# Editing a minibinder against archaeal transcription factor E

The surface that this binder covered on transcription factor E, from a Thermoprotei archaeon, was mostly helical, with a strip of leucines and other nonpolar side chains bordered by charged residues. The binder was a helical miniprotein of 83 residues. All complexes described here were modeled, and the binding outcomes are predictions drawn from them, not measurements.

Target sequence: MIDRREVLVQVGGLVLGEVAKMILELLLRRGEMTDEELSSELNMPVNDVRRVLHKLFEMQLVRYRRVRDPKVGWYSYFWRVTDERPEIVLEQRKRKVVEKLKELLRYETENSFFACPQCRARYTYSEALSSMFQCPACGSYLEEYDNSKRVRALRELIERLASLKIE

Starting binder: MFIFSIIISFLIPIIIAIIKNSKGNKEKDEELQAELEKLLDIVLEELEELSRKGPPTDEEFLEALEQVEIAFLLMLEIRKRSK

A model of the two together, with the target as the first chain:
């Protein structure tokens, strides 16, 4: 049976060349490795290894975690092959969507809004104050804008998505 | 833009493709997943613009939120069919 991670190694090799393939093979065999460990194993300058690792990362073929070395205060980067399981990928996507929606909710709850009745443009309190509560485009006085429908819809969607089980 | 127009433009072709693809074609399901992920990214960007800069109406913002949920539910449905 063909391992999907072996397919990723072949794809990395075809797209990014032999060094990328060798890095992916080492990571599959050893689990996690630093760029310095990869440089040593491959007998290559660490900067060349780093360049390939960053390209692999941009293609989502590897991930890293960062650990601060308390003795020297420098960060060490530990690289690994990306996990491909479909349920994990979809769960990560759900998490990112929920995080984005929470960012929008925070924007809506942390601001007060005003709108131009003519242009229908919406402004925060700070933006409205800067224009003396007059629409910058047409000069009409801005009116308070009730964003409670948006806040409620955002909260409800966030809750529904967070409660979804992905199996 | 009306809620039906948005649904017809983006979601109906995807739903039709899901219906036409029986459970035997894994490559087709992966293509549909990729199209749904692109739609989701577009709608999330539009939501950010609608929230921060914009007109139009609350209805358009709420429609965009519905698209986010529908796209994600379709991605789950494709996964259930792959079992």

The binder's second and third helices formed the starting interface. Each variant was made from, and compared with, the best design so far, called the parent sequence.

## D58R

Binder Asp58, in helix 3, formed a hydrogen bond with target Tyr145 and a salt bridge with target Arg150. Replacing it with arginine was predicted to diminish binding, and the edit was dropped. The variant could not be placed reliably on the target, plausibly because an attractive pair had become two neighboring positive charges.

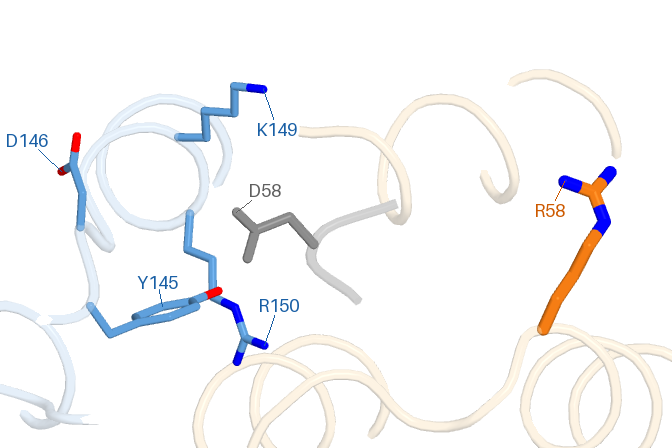
D58R overlaid on the parent's pose near target Tyr145 and Arg150, with the old side chain gray, the new one orange and target residues blue. In every panel, a dashed line is a polar contact in that particular model; the description keeps to bonds found in a majority of the models.

## P56I

Pro56, in the binder loop before helix 3, only grazed target Arg150. With isoleucine there, predicted binding was stronger, and this variant became the parent sequence. The binder shifted, and Ile56 made a backbone hydrogen bond to Arg150. Removing the proline ring probably freed the loop to bring its backbone into position.

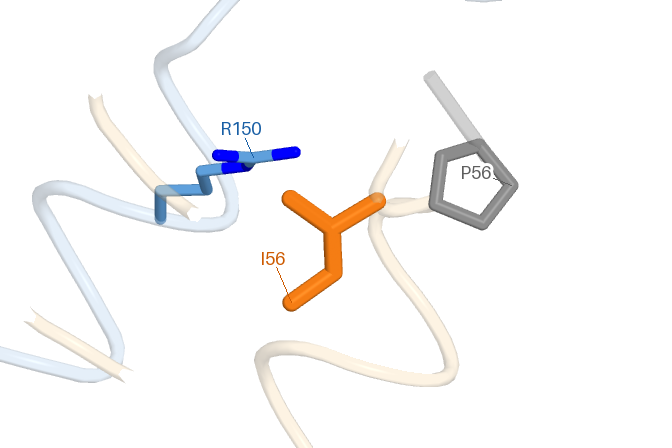
P56I beside target Arg150.

## E30N and L73T

Binder Glu30 had no consistent partner, while Leu73 rested against target Leu164. The variant scored level with the parent sequence and was set aside. Neither new residue held a target contact, and binder Phe72 gained one with target Arg93. The packing at position 73 appeared dispensable.

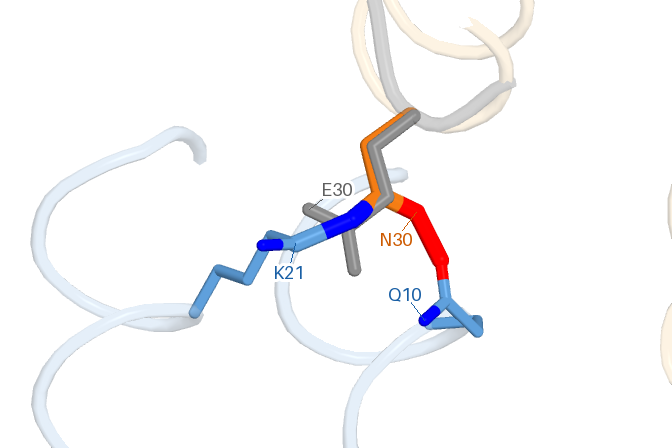
E30N near target Gln10 and Lys21, with the old binder overlaid on the new pose.

## E30D and L76E

These edits shortened the binder's unpartnered Glu30 and put a charge in place of Leu76, which touched target Leu164 and Ile166. Predicted binding was essentially unchanged, so the parent sequence stayed. Asp30 met target Arg65, and Glu76 still touched Ile166. Among other rearrangements, binder Phe72 traded target Leu164 and Ile166 for Arg93 and Val97, so gains may have offset losses.

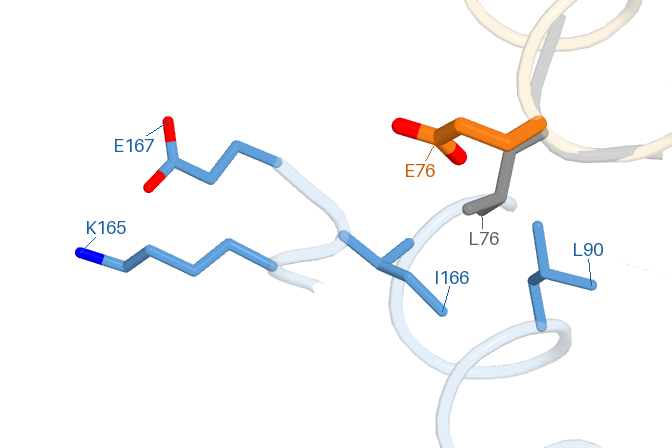
L76E near target Leu90 and Ile166, with the old binder overlaid on the new pose.

## E37A and F61W

Binder Glu37 brushed target Arg93, and Phe61 lay against target Arg150 and Leu154. The pair of edits was expected neither to help nor to hurt, and was not kept. Ala37 and Trp61 retained those partners, while binder Met75 reached Arg93. The site seemed to accept a larger aromatic ring without offering it new partners.

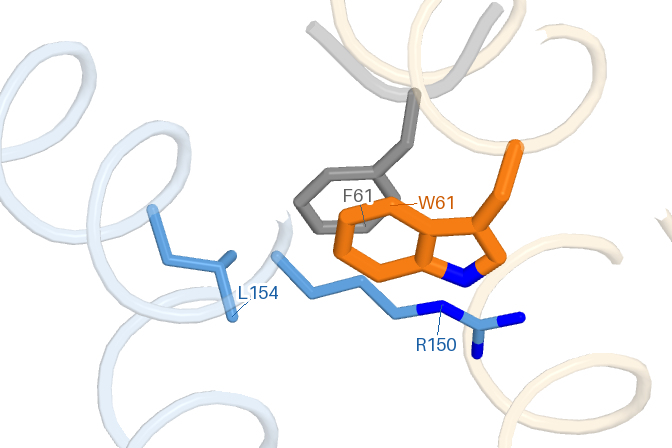
F61W with target Arg150 and Leu154.

## E48W

In binder helix 2, Glu48 paired with target Lys100 but also sat near the like charge of target Glu103. Tryptophan scored about the same, and glutamate was retained. The new ring lay across target Lys100, Glu103 and Leu104. Added packing and relief from repulsion probably balanced the lost salt bridge.

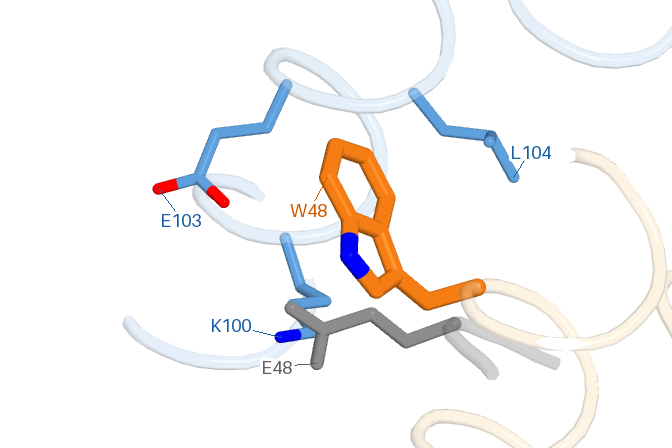
E48W with target Lys100, Glu103 and Leu104.

## A34D and F61Y

Binder Ala34 made glancing contact with target Leu14, and Phe61 covered target Arg150 and Leu154. Together the edits were predicted to boost binding, and both were carried forward. In a shifted pose, Tyr61 kept the same partners, Asp34 had no stable contact, and binder Met75 settled against target Leu90. Tyrosine may suit a site that is partly charged and partly nonpolar, but neither edit was tested alone.

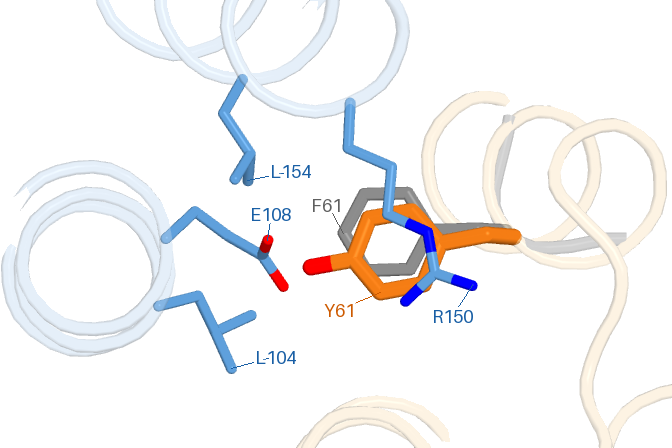
F61Y among target Leu104, Glu108, Arg150 and Leu154.

## L40E and L76M

Binder Leu40 lightly touched target Val97, and Leu76 sat against target Ile166. This variant scored far below the parent sequence and was discarded. Glu40 formed salt bridges with target Arg93 and Lys96, and Met76 kept Ile166. However, the binder moved and helix 2 changed partners: its Ser51 lost a backbone hydrogen bond to target Arg122, and its Leu44 and Glu48 lost packing against target Lys100 and Leu104, respectively. The new charge pairs may have come at the cost of a better overall fit.

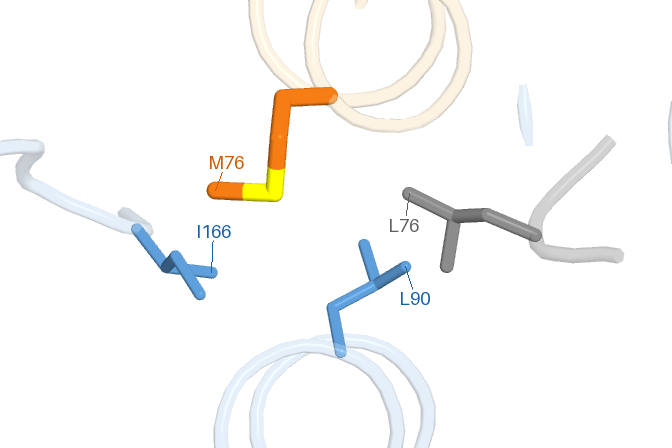
L76M near target Leu90 and Ile166, with the old binder overlaid on the new pose.

## L62E and F72S

Binder Leu62 contacted target Ala153, while Phe72 nestled among target Leu90, Arg93, Lys94, Leu164 and Ile166. Predicted binding was much weaker, and neither edit was kept. No dependable arrangement of the complex emerged. Serine could hardly fill the space left by the ring, and glutamate brought charge to a nonpolar contact, so either edit could have been responsible.

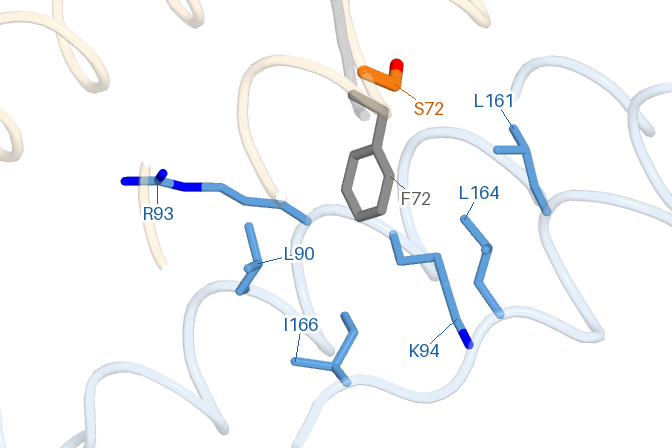
F72S overlaid on the parent's pose among target Leu90, Lys94, Leu164 and Ile166.

## E37D and K38E

Binder Glu37 now formed a salt bridge with target Arg93, whereas its neighbor Lys38 had no regular partner. The variant was expected to be a stronger binder and became the parent sequence. Asp37 kept the salt bridge and added a backbone hydrogen bond to Arg93. Glu38 remained free, and binder Glu30 paired with target Arg63. A more negative helix 2 probably complemented this basic patch, although the contributions of the two edits were not separated.

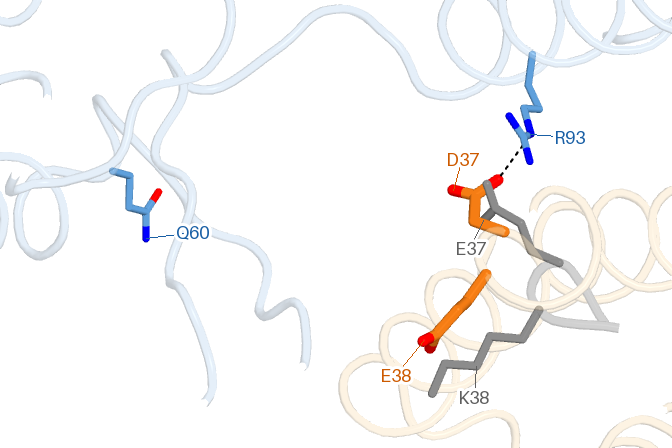
E37D and K38E near target Gln60 and Arg93.

## D58V and E69L

Two acids in binder helix 3 became nonpolar. Asp58 had engaged target Tyr145 and Arg150, and Glu69 had touched target Leu157 while pairing with Arg160. The change was expected to hurt binding severely and was rejected. Modeling gave no reliable placement, likely because neither new side chain could pair with an arginine.

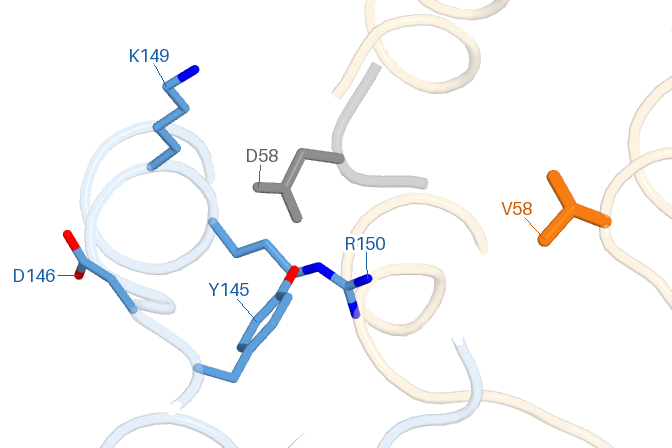
D58V overlaid on the parent's pose near target Tyr145 and Arg150.

## L65V and E69I

Binder Leu65 fitted against target Ala153, Leu154 and Leu157, a turn away from Glu69 and its salt bridge to target Arg160. The edits were predicted to diminish binding sharply, leaving the parent sequence in place. The binder's position was again uncertain. Valine's shorter reach, the lost charge and the lower helix propensity of β-branched residues could all have contributed.

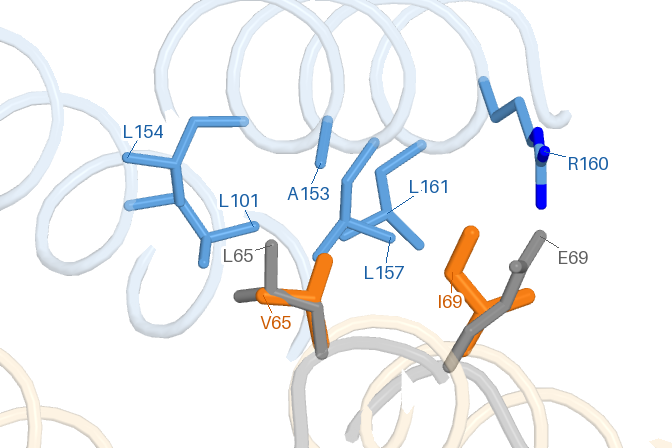
L65V and E69I with target Ala153, Leu154, Leu157 and Arg160.

## L44K and I56T

Binder Leu44 leaned on target Val97 and Lys100, and Ile56 supplied the backbone hydrogen bond to target Arg150. Expected to be a far weaker binder, this variant was also dropped. It yielded no trustworthy complex. Lysine may have been repelled by Lys100 and poorly matched to Val97, though threonine could also have disturbed the loop.

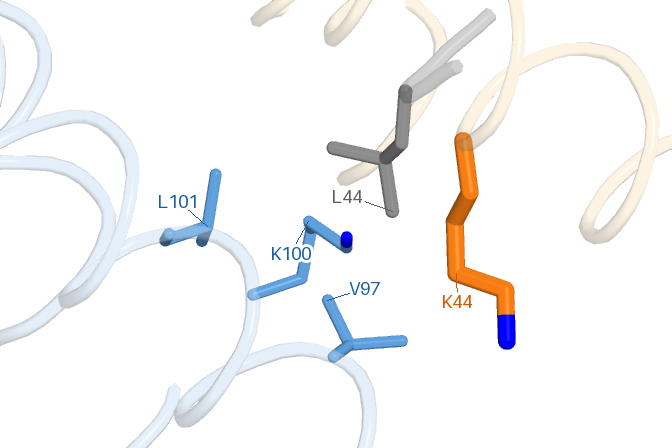
L44K with target Val97, Lys100 and Leu101.

## L40A and L73N

Binder Leu40 skimmed target Arg93 and Val97, while Leu73 touched target Leu164. The variant scored above the parent sequence and replaced it. Neither new residue maintained a target contact, but binder Asp37 gained a salt bridge with target Lys96. Trimming position 40 may have made room for that pair, although the paired edits left the cause open.

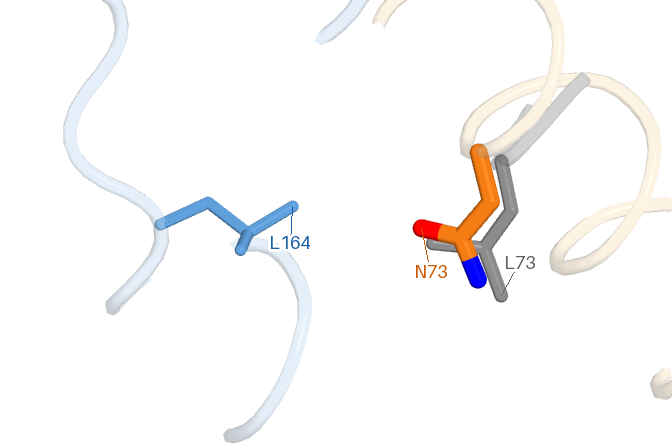
L73N near target Leu164.

## I3D and Q33I

Ile3, in binder helix 1, had no persistent target contact, and Gln33 only just reached target Leu90 and Arg93. Predicted binding was far weaker, so the edits were abandoned. Asp3 remained unengaged, and Ile33 made the same faint contacts, leaving the result unexplained by the interface. A charge in the nonpolar first helix might have unsettled the binder's own fold.

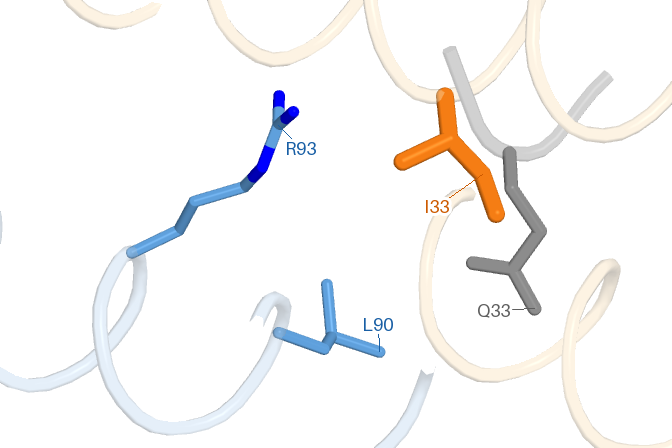
Q33I near target Leu90 and Arg93.

## L62I and R79Y

Binder Leu62 met target Ala153. Binder Arg79 paired with target Glu87, touched Leu90 and hydrogen-bonded to the backbone of Glu167. The variant scored on a par with the parent sequence and was not adopted. Ile62 kept its contact, while Tyr79 preserved the hydrogen bond and spread over target Pro86, Glu87, Leu90, Ile166 and Glu167. Broader packing apparently made up for the missing salt bridge.

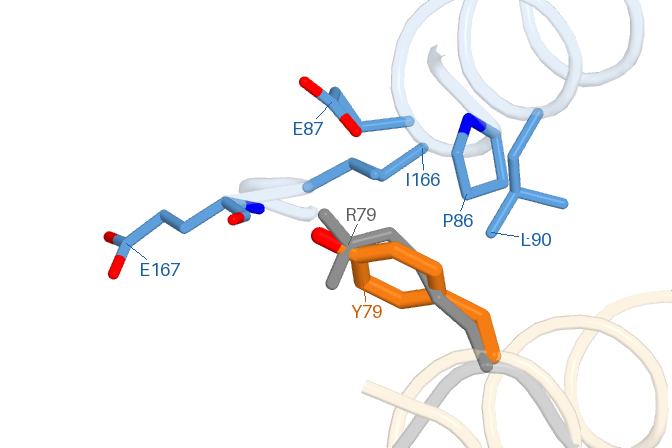
R79Y among target Pro86, Glu87, Leu90, Ile166 and Glu167.

## The final design and what the target favors

The best design combined A34D, E37D, K38E, L40A, P56I, F61Y and L73N. Its interface was modeled with confidence, and its predicted binding was much stronger than that of the starting binder.

Final binder: MFIFSIIISFLIPIIIAIIKNSKGNKEKDEELQDELDELADIVLEELEELSRKGPITDEEYLEALEQVEIAFNLMLEIRKRSK

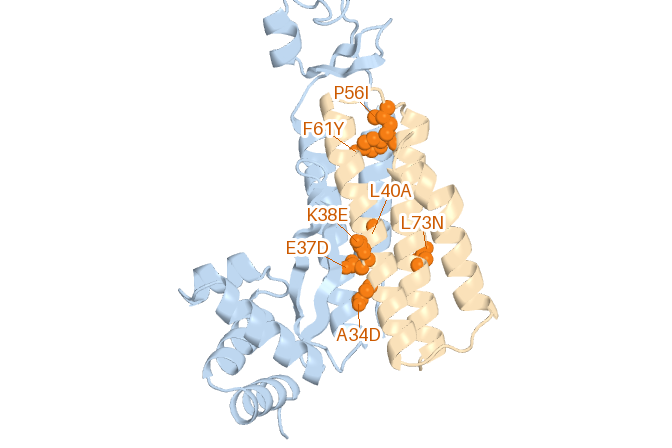
The final complex, with the target pale blue, the binder pale orange and side chains that differ from the start as orange spheres.

The predictions favored a nonpolar core, with binder Leu44 against target Val97 and Leu101, Leu65 against target Ala153, Leu154 and Leu157, and Phe72 against target Leu90 and Leu164. Binder position 61 accepted each aromatic ring tried, and position 56 did better with isoleucine than with proline.

Around that core, they favored acids facing the target's basic residues. Binder Asp58 paired with target Arg150 and Glu69 with target Arg160, while Asp34, Asp37 and Asp41 together engaged target Arg65, Arg93 and Lys96 in the final model. Binder positions 48 and 79 could exchange a salt bridge for aromatic packing, and positions 40 and 73 did not need leucine.

The predictions argued against a positive charge at binder position 58. With less certainty, because the edits came in pairs, they also disfavored shrinking or charging the core residues, making Glu69 nonpolar, and adding salt bridges that displaced helix 2.